Mutational analysis of a nanobody designed against MraZ

The target was the transcriptional regulator MraZ from Myxococcia, and the starting design was a 125-residue nanobody. Both chains are numbered sequentially, without an antibody numbering scheme.

Target sequence: MFTGRYEHTVDSKGRVAIPSKFREVLAGSYADDRLIITSFIDPCLIAYPVSEWRSFEERIRTLPRFDPKVLQLKRVLVSGATECPIDGNGRVLIPPVLRQFAGLEREVVWAGMVDTIEIWAKSAWEKMFAEARGNVGALGAALGDLGL

Starting design: EVQLVESGGGLVEAGGSLRLSCVASGLTLKYVSLAWFRQVPGQEREFVSHINHPRSRTYYADSVKGRFTISRDNAKNAMYLQMNELKPDDTAVYYCAAKFGSKLGIRQPGAYDFWGQGTQVTVSS

Co-folded model of the target and the binder:
Amino acid sequence: MFTGRYEHTVDSKGRVAIPSKFREVLAGSYADDRLIITSFIDPCLIAYPVSEWRSFEERIRTLPRFDPKVLQLKRVLVSGATECPIDGNGRVLIPPVLRQFAGLEREVVWAGMVDTIEIWAKSAWEKMFAEARGNVGALGAALGDLGL
Amino acid sequence: EVQLVESGGGLVEAGGSLRLSCVASGLTLKYVSLAWFRQVPGQEREFVSHINHPRSRTYYADSVKGRFTISRDNAKNAMYLQMNELKPDDTAVYYCAAKFGSKLGIRQPGAYDFWGQGTQVTVSS
């Protein structure tokens, strides 16, 4: 399970260290040294362990093939996905297209999201987090509807 | 369309063995986590066994541990439950189930995305 928030820096070539706690989960629970990195709605990147990505692809494959919403999901999320191997120093190279999409600068935040990881520009994270804290009351009601 | 089809149930004497199979169409079992549940009339579905998709780690209910073995064959797109040393208390309808993603709520029926229609196992005393 991926939990916690970790600040790291991106080097001039676009490489960034994966938090050591996340590497422990990848090695222990997944036995894999690769991440699938993509983007979707929020101004961040989403990183999947490869087996979680394969399971997600299978879920998509069971959806109505020609539904316009399913097609748009595939075009944005699936077609934008890139396999990023973890190097011997525990870093990944994030493709330039994805760094540009998320506005990644020197400082980034790695956020654990249970079975996935998010990667944010620090400034974008701080803006998103301030807005989320301001809406906690409304969030509580929505969580109750989900049985939380 | 996703279908899970159980087979291999039947009548067996106490102490005997059965092997249940679950074959999938429309779903690649290699990429999902799989489970067996069982149900007697008037009761909720009971967890029997689970095999996760990342590492094929296996989990068992205490009542079947050491007697039952879950496995899968990715080439045949099938899951199996080898049931040995069967007892009358093992009499139930057995269901295969599949879920996307790994872990979380593996013992809870509500966590599973697809279900088979079930196969009856009856153990005579």

The nanobody lay mainly along the target helix spanning Ser51 to Thr62. Its CDR1 residues Leu27, Thr28 and Tyr31 gathered around target Glu58, as did Phe100 of CDR3, while Gly101 and Ser102 hydrogen-bonded to target Ser55 and Glu52. CDR2 reached a second patch, target Gly28 to Ala31. All structures and binding effects were computed, and none was measured. Each step mutated the working design, the best variant up to that point, and was compared with it.

1. G26L/R55L/K103N was predicted to bind much less strongly. In CDR2, Arg55 had hydrogen-bonded to the backbone of target Gly28 and rested against Ser29, Tyr30 and Ala31, whereas binder Gly26 and Lys103 had made little or no contact. The variant could not be placed reliably, leaving the cause unresolved, and was discarded.

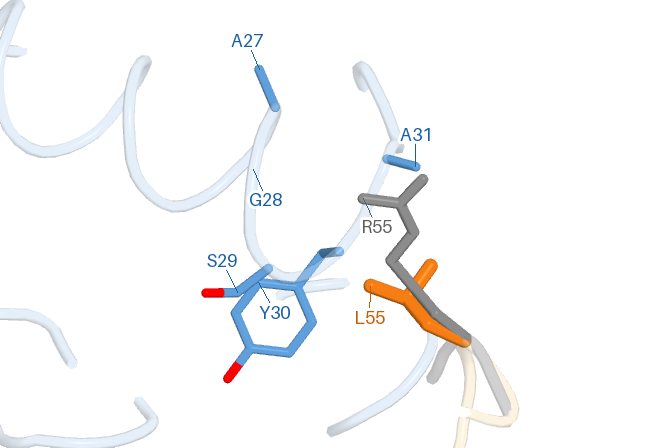
R55L overlaid on the earlier pose near target Ala27 to Ala31, with the old side chain gray, the new one orange and target residues blue. Dashes in these pictures mark polar contacts in a single prediction; the description keeps to bonds found in a majority of the models.

2. In silico, the affinity of P54V/K103N/L104K improved. In CDR2, Val54 kept the proline's contact with target Tyr30 and added Ser51. In CDR3, Asn103 hydrogen-bonded to target Asp115, where the lysine had found no steady partner. These gains may have outweighed the loss of binder contacts from position 104 to Met1 and from Arg55 to Ser29. All three mutations were carried forward.

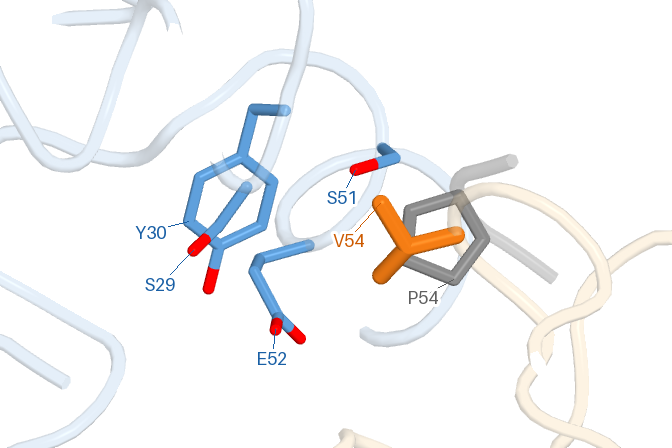
P54V beside target Ser29, Tyr30, Ser51 and Glu52.

3. Predicted binding after G26L/R55L/S56G was stronger. Leu55 gave up the arginine's hydrogen bond but lay against target Tyr30 and Ala31, nonpolar surfaces suited to leucine. Binder Leu26 only grazed the helix, and Gly56 had no steady contact. The trio was retained, so the working design now held every mutation from step 1, suggesting that their effects depended on neighbouring residues.

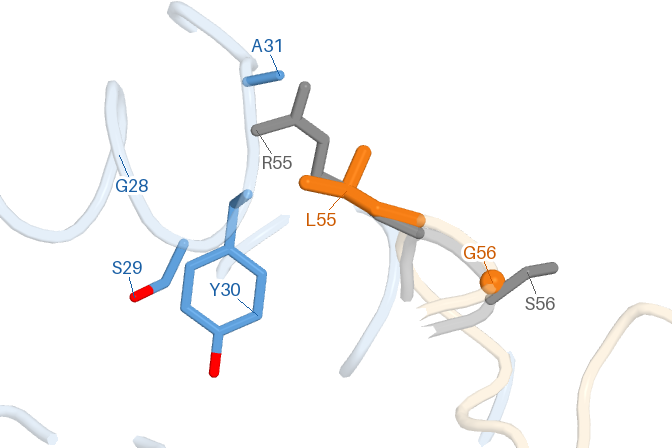
R55L and S56G beside target Gly28 to Ala31.

4. D113N lowered computed binding and was dropped. Asp113 in CDR3 had only brushed target Arg59, and the neutral amide lost even that. Hydrogen bonds from binder His53 to the target Ser51 backbone and from Ser102 to Glu52 also disappeared. The acidic side chain may have helped position the loop through attraction to the arginine.

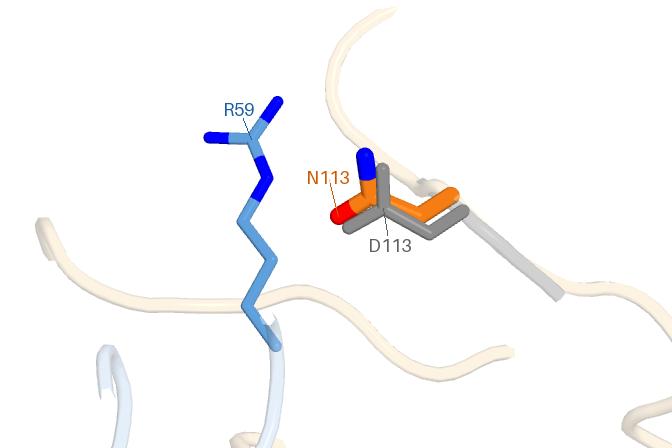
D113N near target Arg59.

5. G101H/S102H/N103R was expected to bind far less strongly and was rejected. Binder Gly101 and Ser102 had hydrogen-bonded to target Ser55 and Glu52, with Asn103 lightly touching Asp115. No dependable pose emerged, plausibly because three larger side chains crowded a stretch of CDR3 that ran close to the helix.

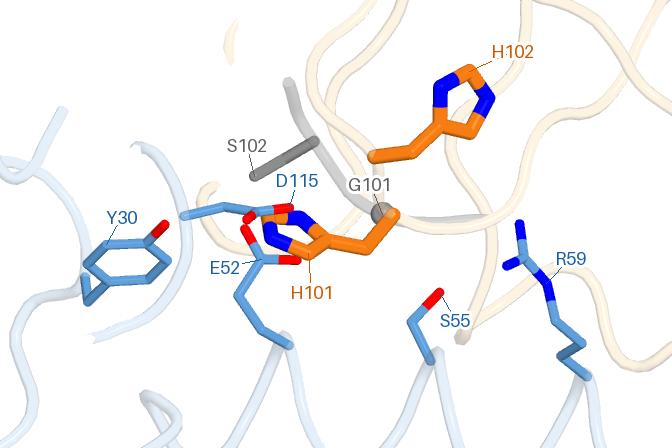
G101H and S102H overlaid on the earlier pose near target Tyr30, Glu52, Ser55, Arg59 and Asp115.

6. The modelled affinity of L27F/L55P/K104L declined sharply, and it was set aside. Binder Leu27 had lain against target Glu58, Leu55 against Tyr30 and Ala31, and Lys104, in this model, against Met1. Proline could have distorted CDR2, or phenylalanine crowded the helix, but the uncertain pose did not distinguish these possibilities.

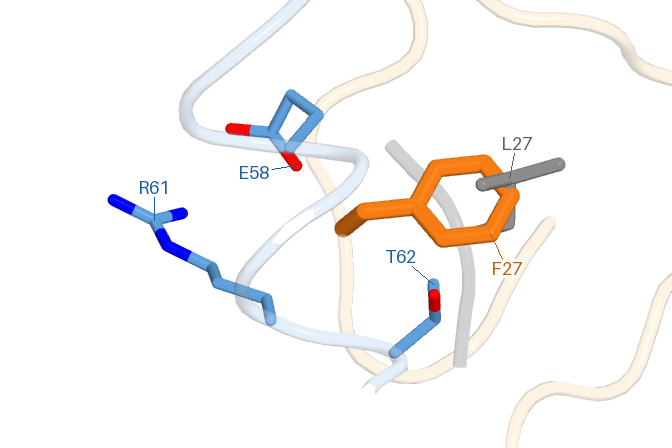
L27F near target Glu58, Arg61 and Thr62.

7. Predicted binding after N52S was stronger, and the mutation was kept. Neither residue at this CDR2 position touched the target steadily. However, binder His53 exchanged its hydrogen bond to the target Ser51 backbone for one to Glu52, and binder Arg57 gained one to the Ser29 backbone. Contacts from His53 to Ser55 and Val54 to Ser51 were lost. The smaller serine probably acted indirectly, letting the loop settle differently.

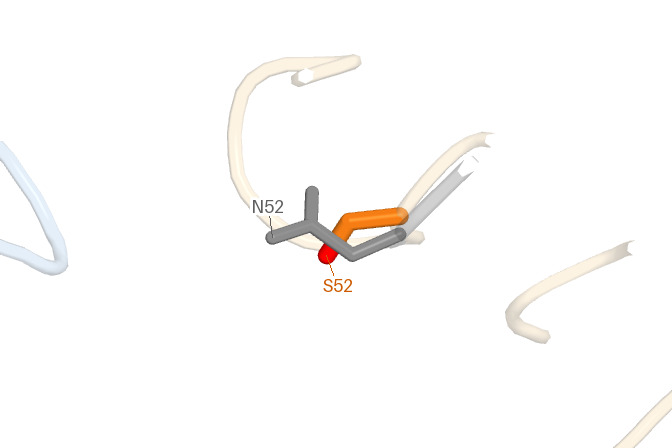
N52S, with no target residue close enough to be drawn.

8. L55I reduced computed binding, so leucine stayed. Isoleucine only skimmed target Gly28 to Ala31, where leucine had nestled against Tyr30 and Ala31. Both hydrogen bonds gained in step 7 were lost, as was the packing of binder Arg57 on target Ser29. Since the two isomers are similarly hydrophobic, branching nearer the backbone was the likely problem.

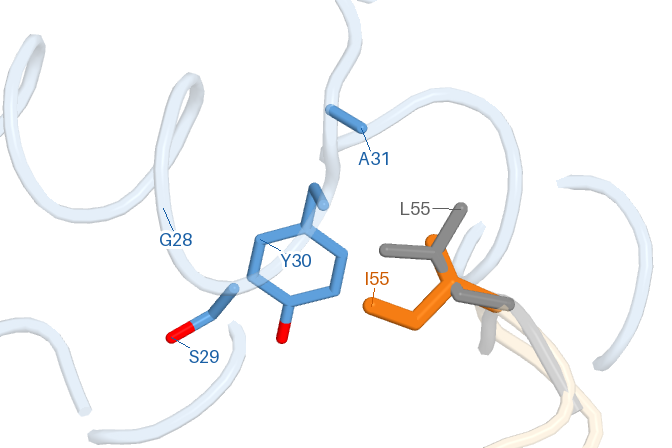
L55I beside target Gly28 to Ala31.

9. L27F/Y31D/R57P was predicted to bind much more weakly and was not retained. Beyond enlarging binder Leu27, it removed the Tyr31 ring from target Arg54 and Glu58, and replaced Arg57, which had hydrogen-bonded to the Gly28 and Ser29 backbone. No reliable pose was obtained. Aspartate might have been repelled by Glu58, and proline cannot donate hydrogen bonds.

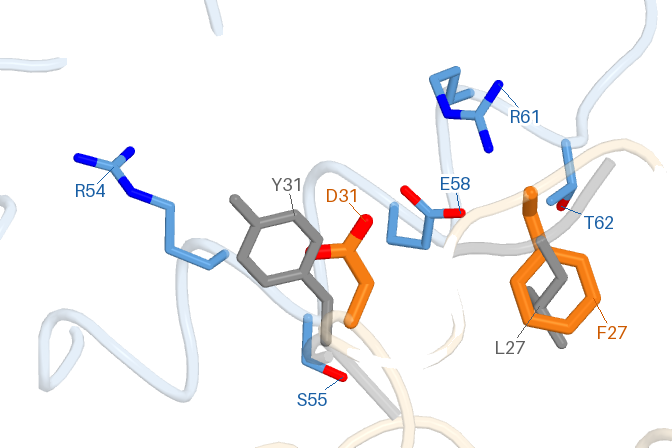
Y31D and L27F overlaid on the earlier pose near target Arg54, Ser55, Glu58, Arg61 and Thr62.

10. In silico, the affinity of S52W/L55R/N103F fell steeply, and it was discarded. Binder Trp52 just reached target Ser29. Arg55 recovered its hydrogen bond to Gly28 but lacked leucine's contact with Tyr30, and Phe103 lay against Met1 instead of Asp115. These exchanges did not clearly explain so large a decline, although tryptophan may have undone the benefit of a small residue at position 52.

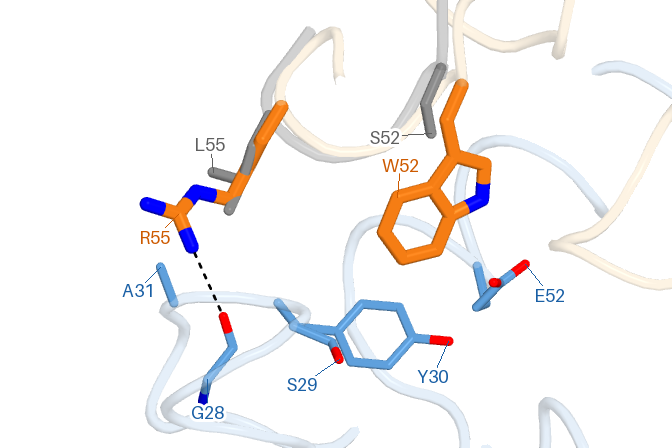
L55R and S52W near target Gly28 to Ala31 and Glu52.

11. Predicted binding after Y31R was far weaker, and tyrosine was kept. Binder Tyr31 had lain against target Arg54 and Glu58 while its backbone hydrogen-bonded to Ser55. The variant had no trustworthy pose. Together with step 9, this suggested that a flat, neutral ring suited these oppositely charged neighbours better than either charge did.

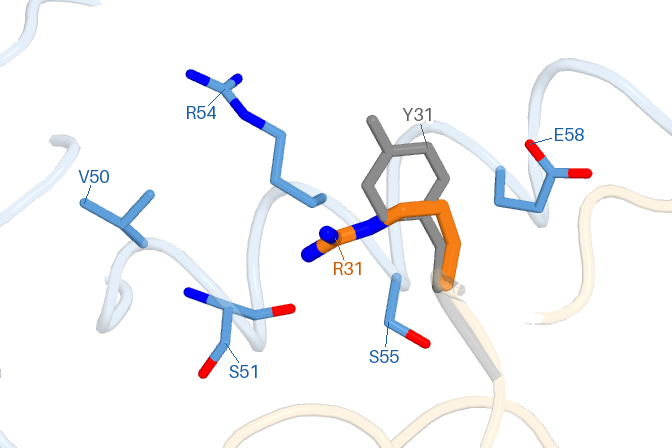
Y31R overlaid on the earlier pose near target Val50, Ser51, Arg54, Ser55 and Glu58.

12. L27F/R57N/F100W greatly reduced computed binding and was dropped. It enlarged binder Leu27 and Phe100, which had both pressed against target Glu58, and shortened Arg57, perhaps beyond reach of the Gly28 and Ser29 backbone. The complex could not be modelled with confidence. Phe27 had by now appeared in three poor variants, but never alone.

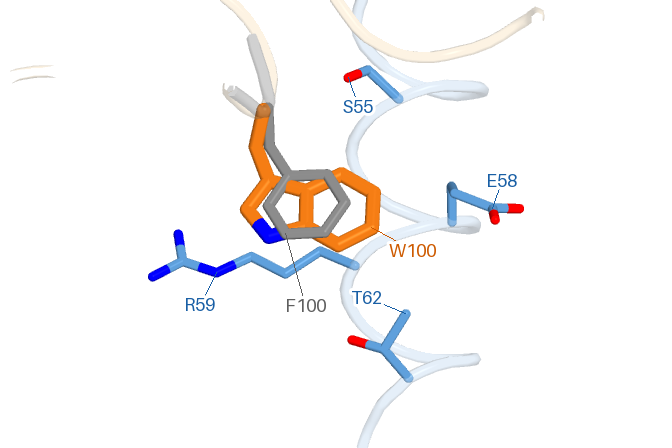
F100W overlaid on the earlier pose near target Ser55, Glu58, Arg59 and Thr62.

13. L55F was expected to bind far less strongly and was rejected. No credible pose replaced the fit of binder Leu55 against target Tyr30 and Ala31. As with isoleucine, hydrophobicity alone appeared insufficient, and the rigid ring may have been too bulky.

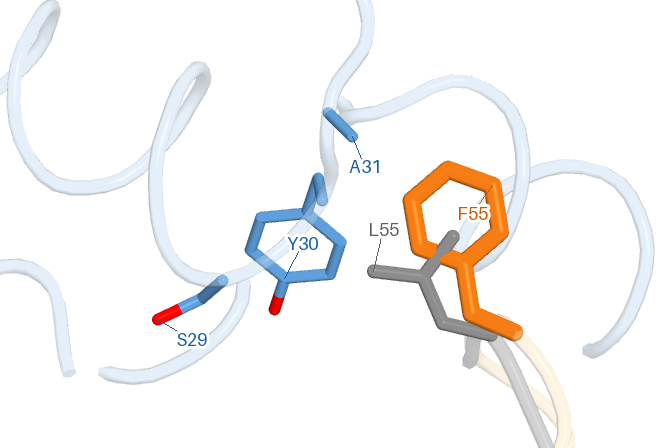
L55F beside target Ser29, Tyr30 and Ala31.

14. The modelled affinity of G101L dropped markedly, so glycine remained. The backbone of binder Gly101 had hydrogen-bonded to target Ser55, and the variant found no convincing placement. Consistent with step 5, this close approach probably left little room for a side chain or required glycine's flexibility.

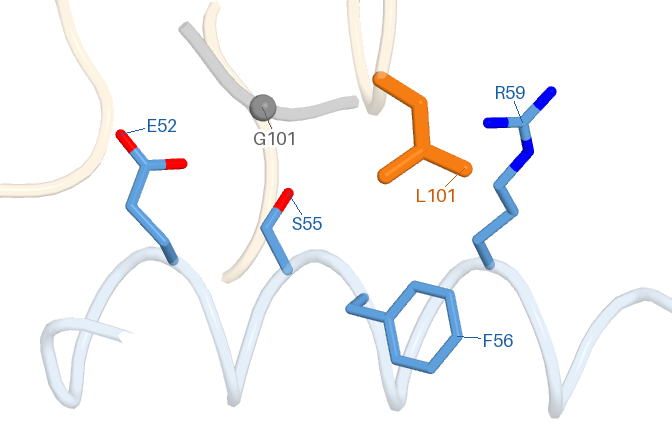
G101L overlaid on the earlier pose near target Glu52, Ser55, Phe56 and Arg59.

15. Predicted binding after L27H/V32Y/H53Q was much weaker, and it was not adopted. Binder Leu27 had rested on target Glu58, Val32 had grazed Ser55 and Glu58, and His53 had contacted Ser51 and Glu52. Two new rings may have crowded CDR1, but without a reliable pose no single mutation could be blamed.

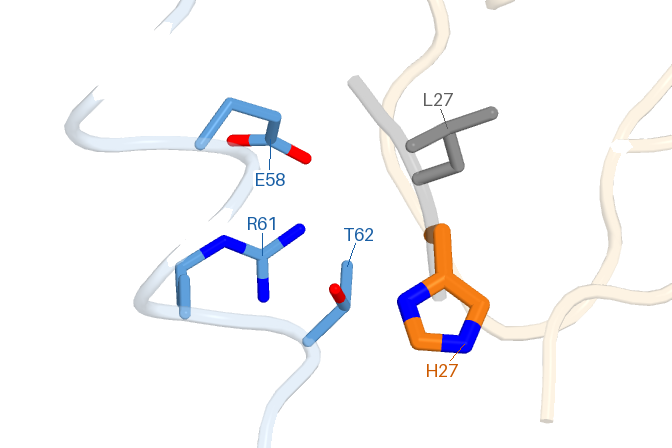
L27H overlaid on the earlier pose near target Glu58, Arg61 and Thr62.

The best design was that of step 7, carrying G26L/N52S/P54V/R55L/S56G/K103N/L104K. It was predicted to bind far better than the starting design, with moderate confidence in the modelled interface.

Final design: EVQLVESGGGLVEAGGSLRLSCVASLLTLKYVSLAWFRQVPGQEREFVSHISHVLGRTYYADSVKGRFTISRDNAKNAMYLQMNELKPDDTAVYYCAAKFGSNKGIRQPGAYDFWGQGTQVTVSS

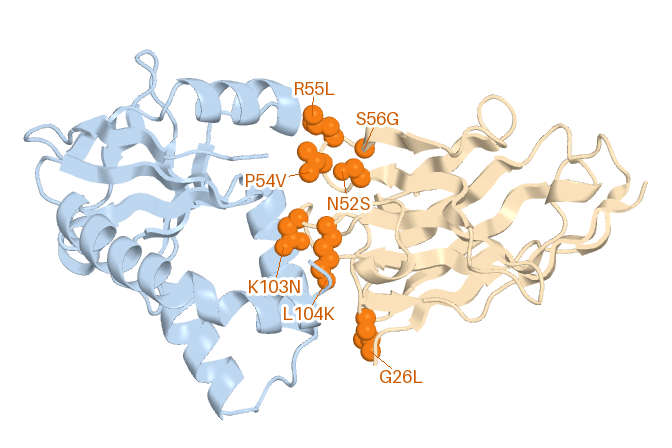
The whole final complex, with the target pale blue, the binder pale orange and side chains differing from the start as orange spheres.

Along the target helix, the predictions favored binder Leu27, Tyr31 and Phe100 packed around Glu58, with Thr28 hydrogen-bonding to it. They also favored glycine at 101 against target Ser55, Ser102 and His53 as hydrogen-bond partners for Glu52, and the acidic Asp113 near Arg59. At the second patch, the preferred binder had valine at 54 and leucine at 55 against target Tyr30, a small serine at 52, and Arg57 reaching the Gly28 and Ser29 backbone. Asn103 added a contact with target Asp115.

The predictions argued against charge at binder position 31, bulk at 101, isoleucine or phenylalanine at 55, and neutralizing Asp113. Rings at 27, proline at 55 or 57, and larger residues at 52, 100 and 102 were disfavored less certainly, because they were tested only in combination.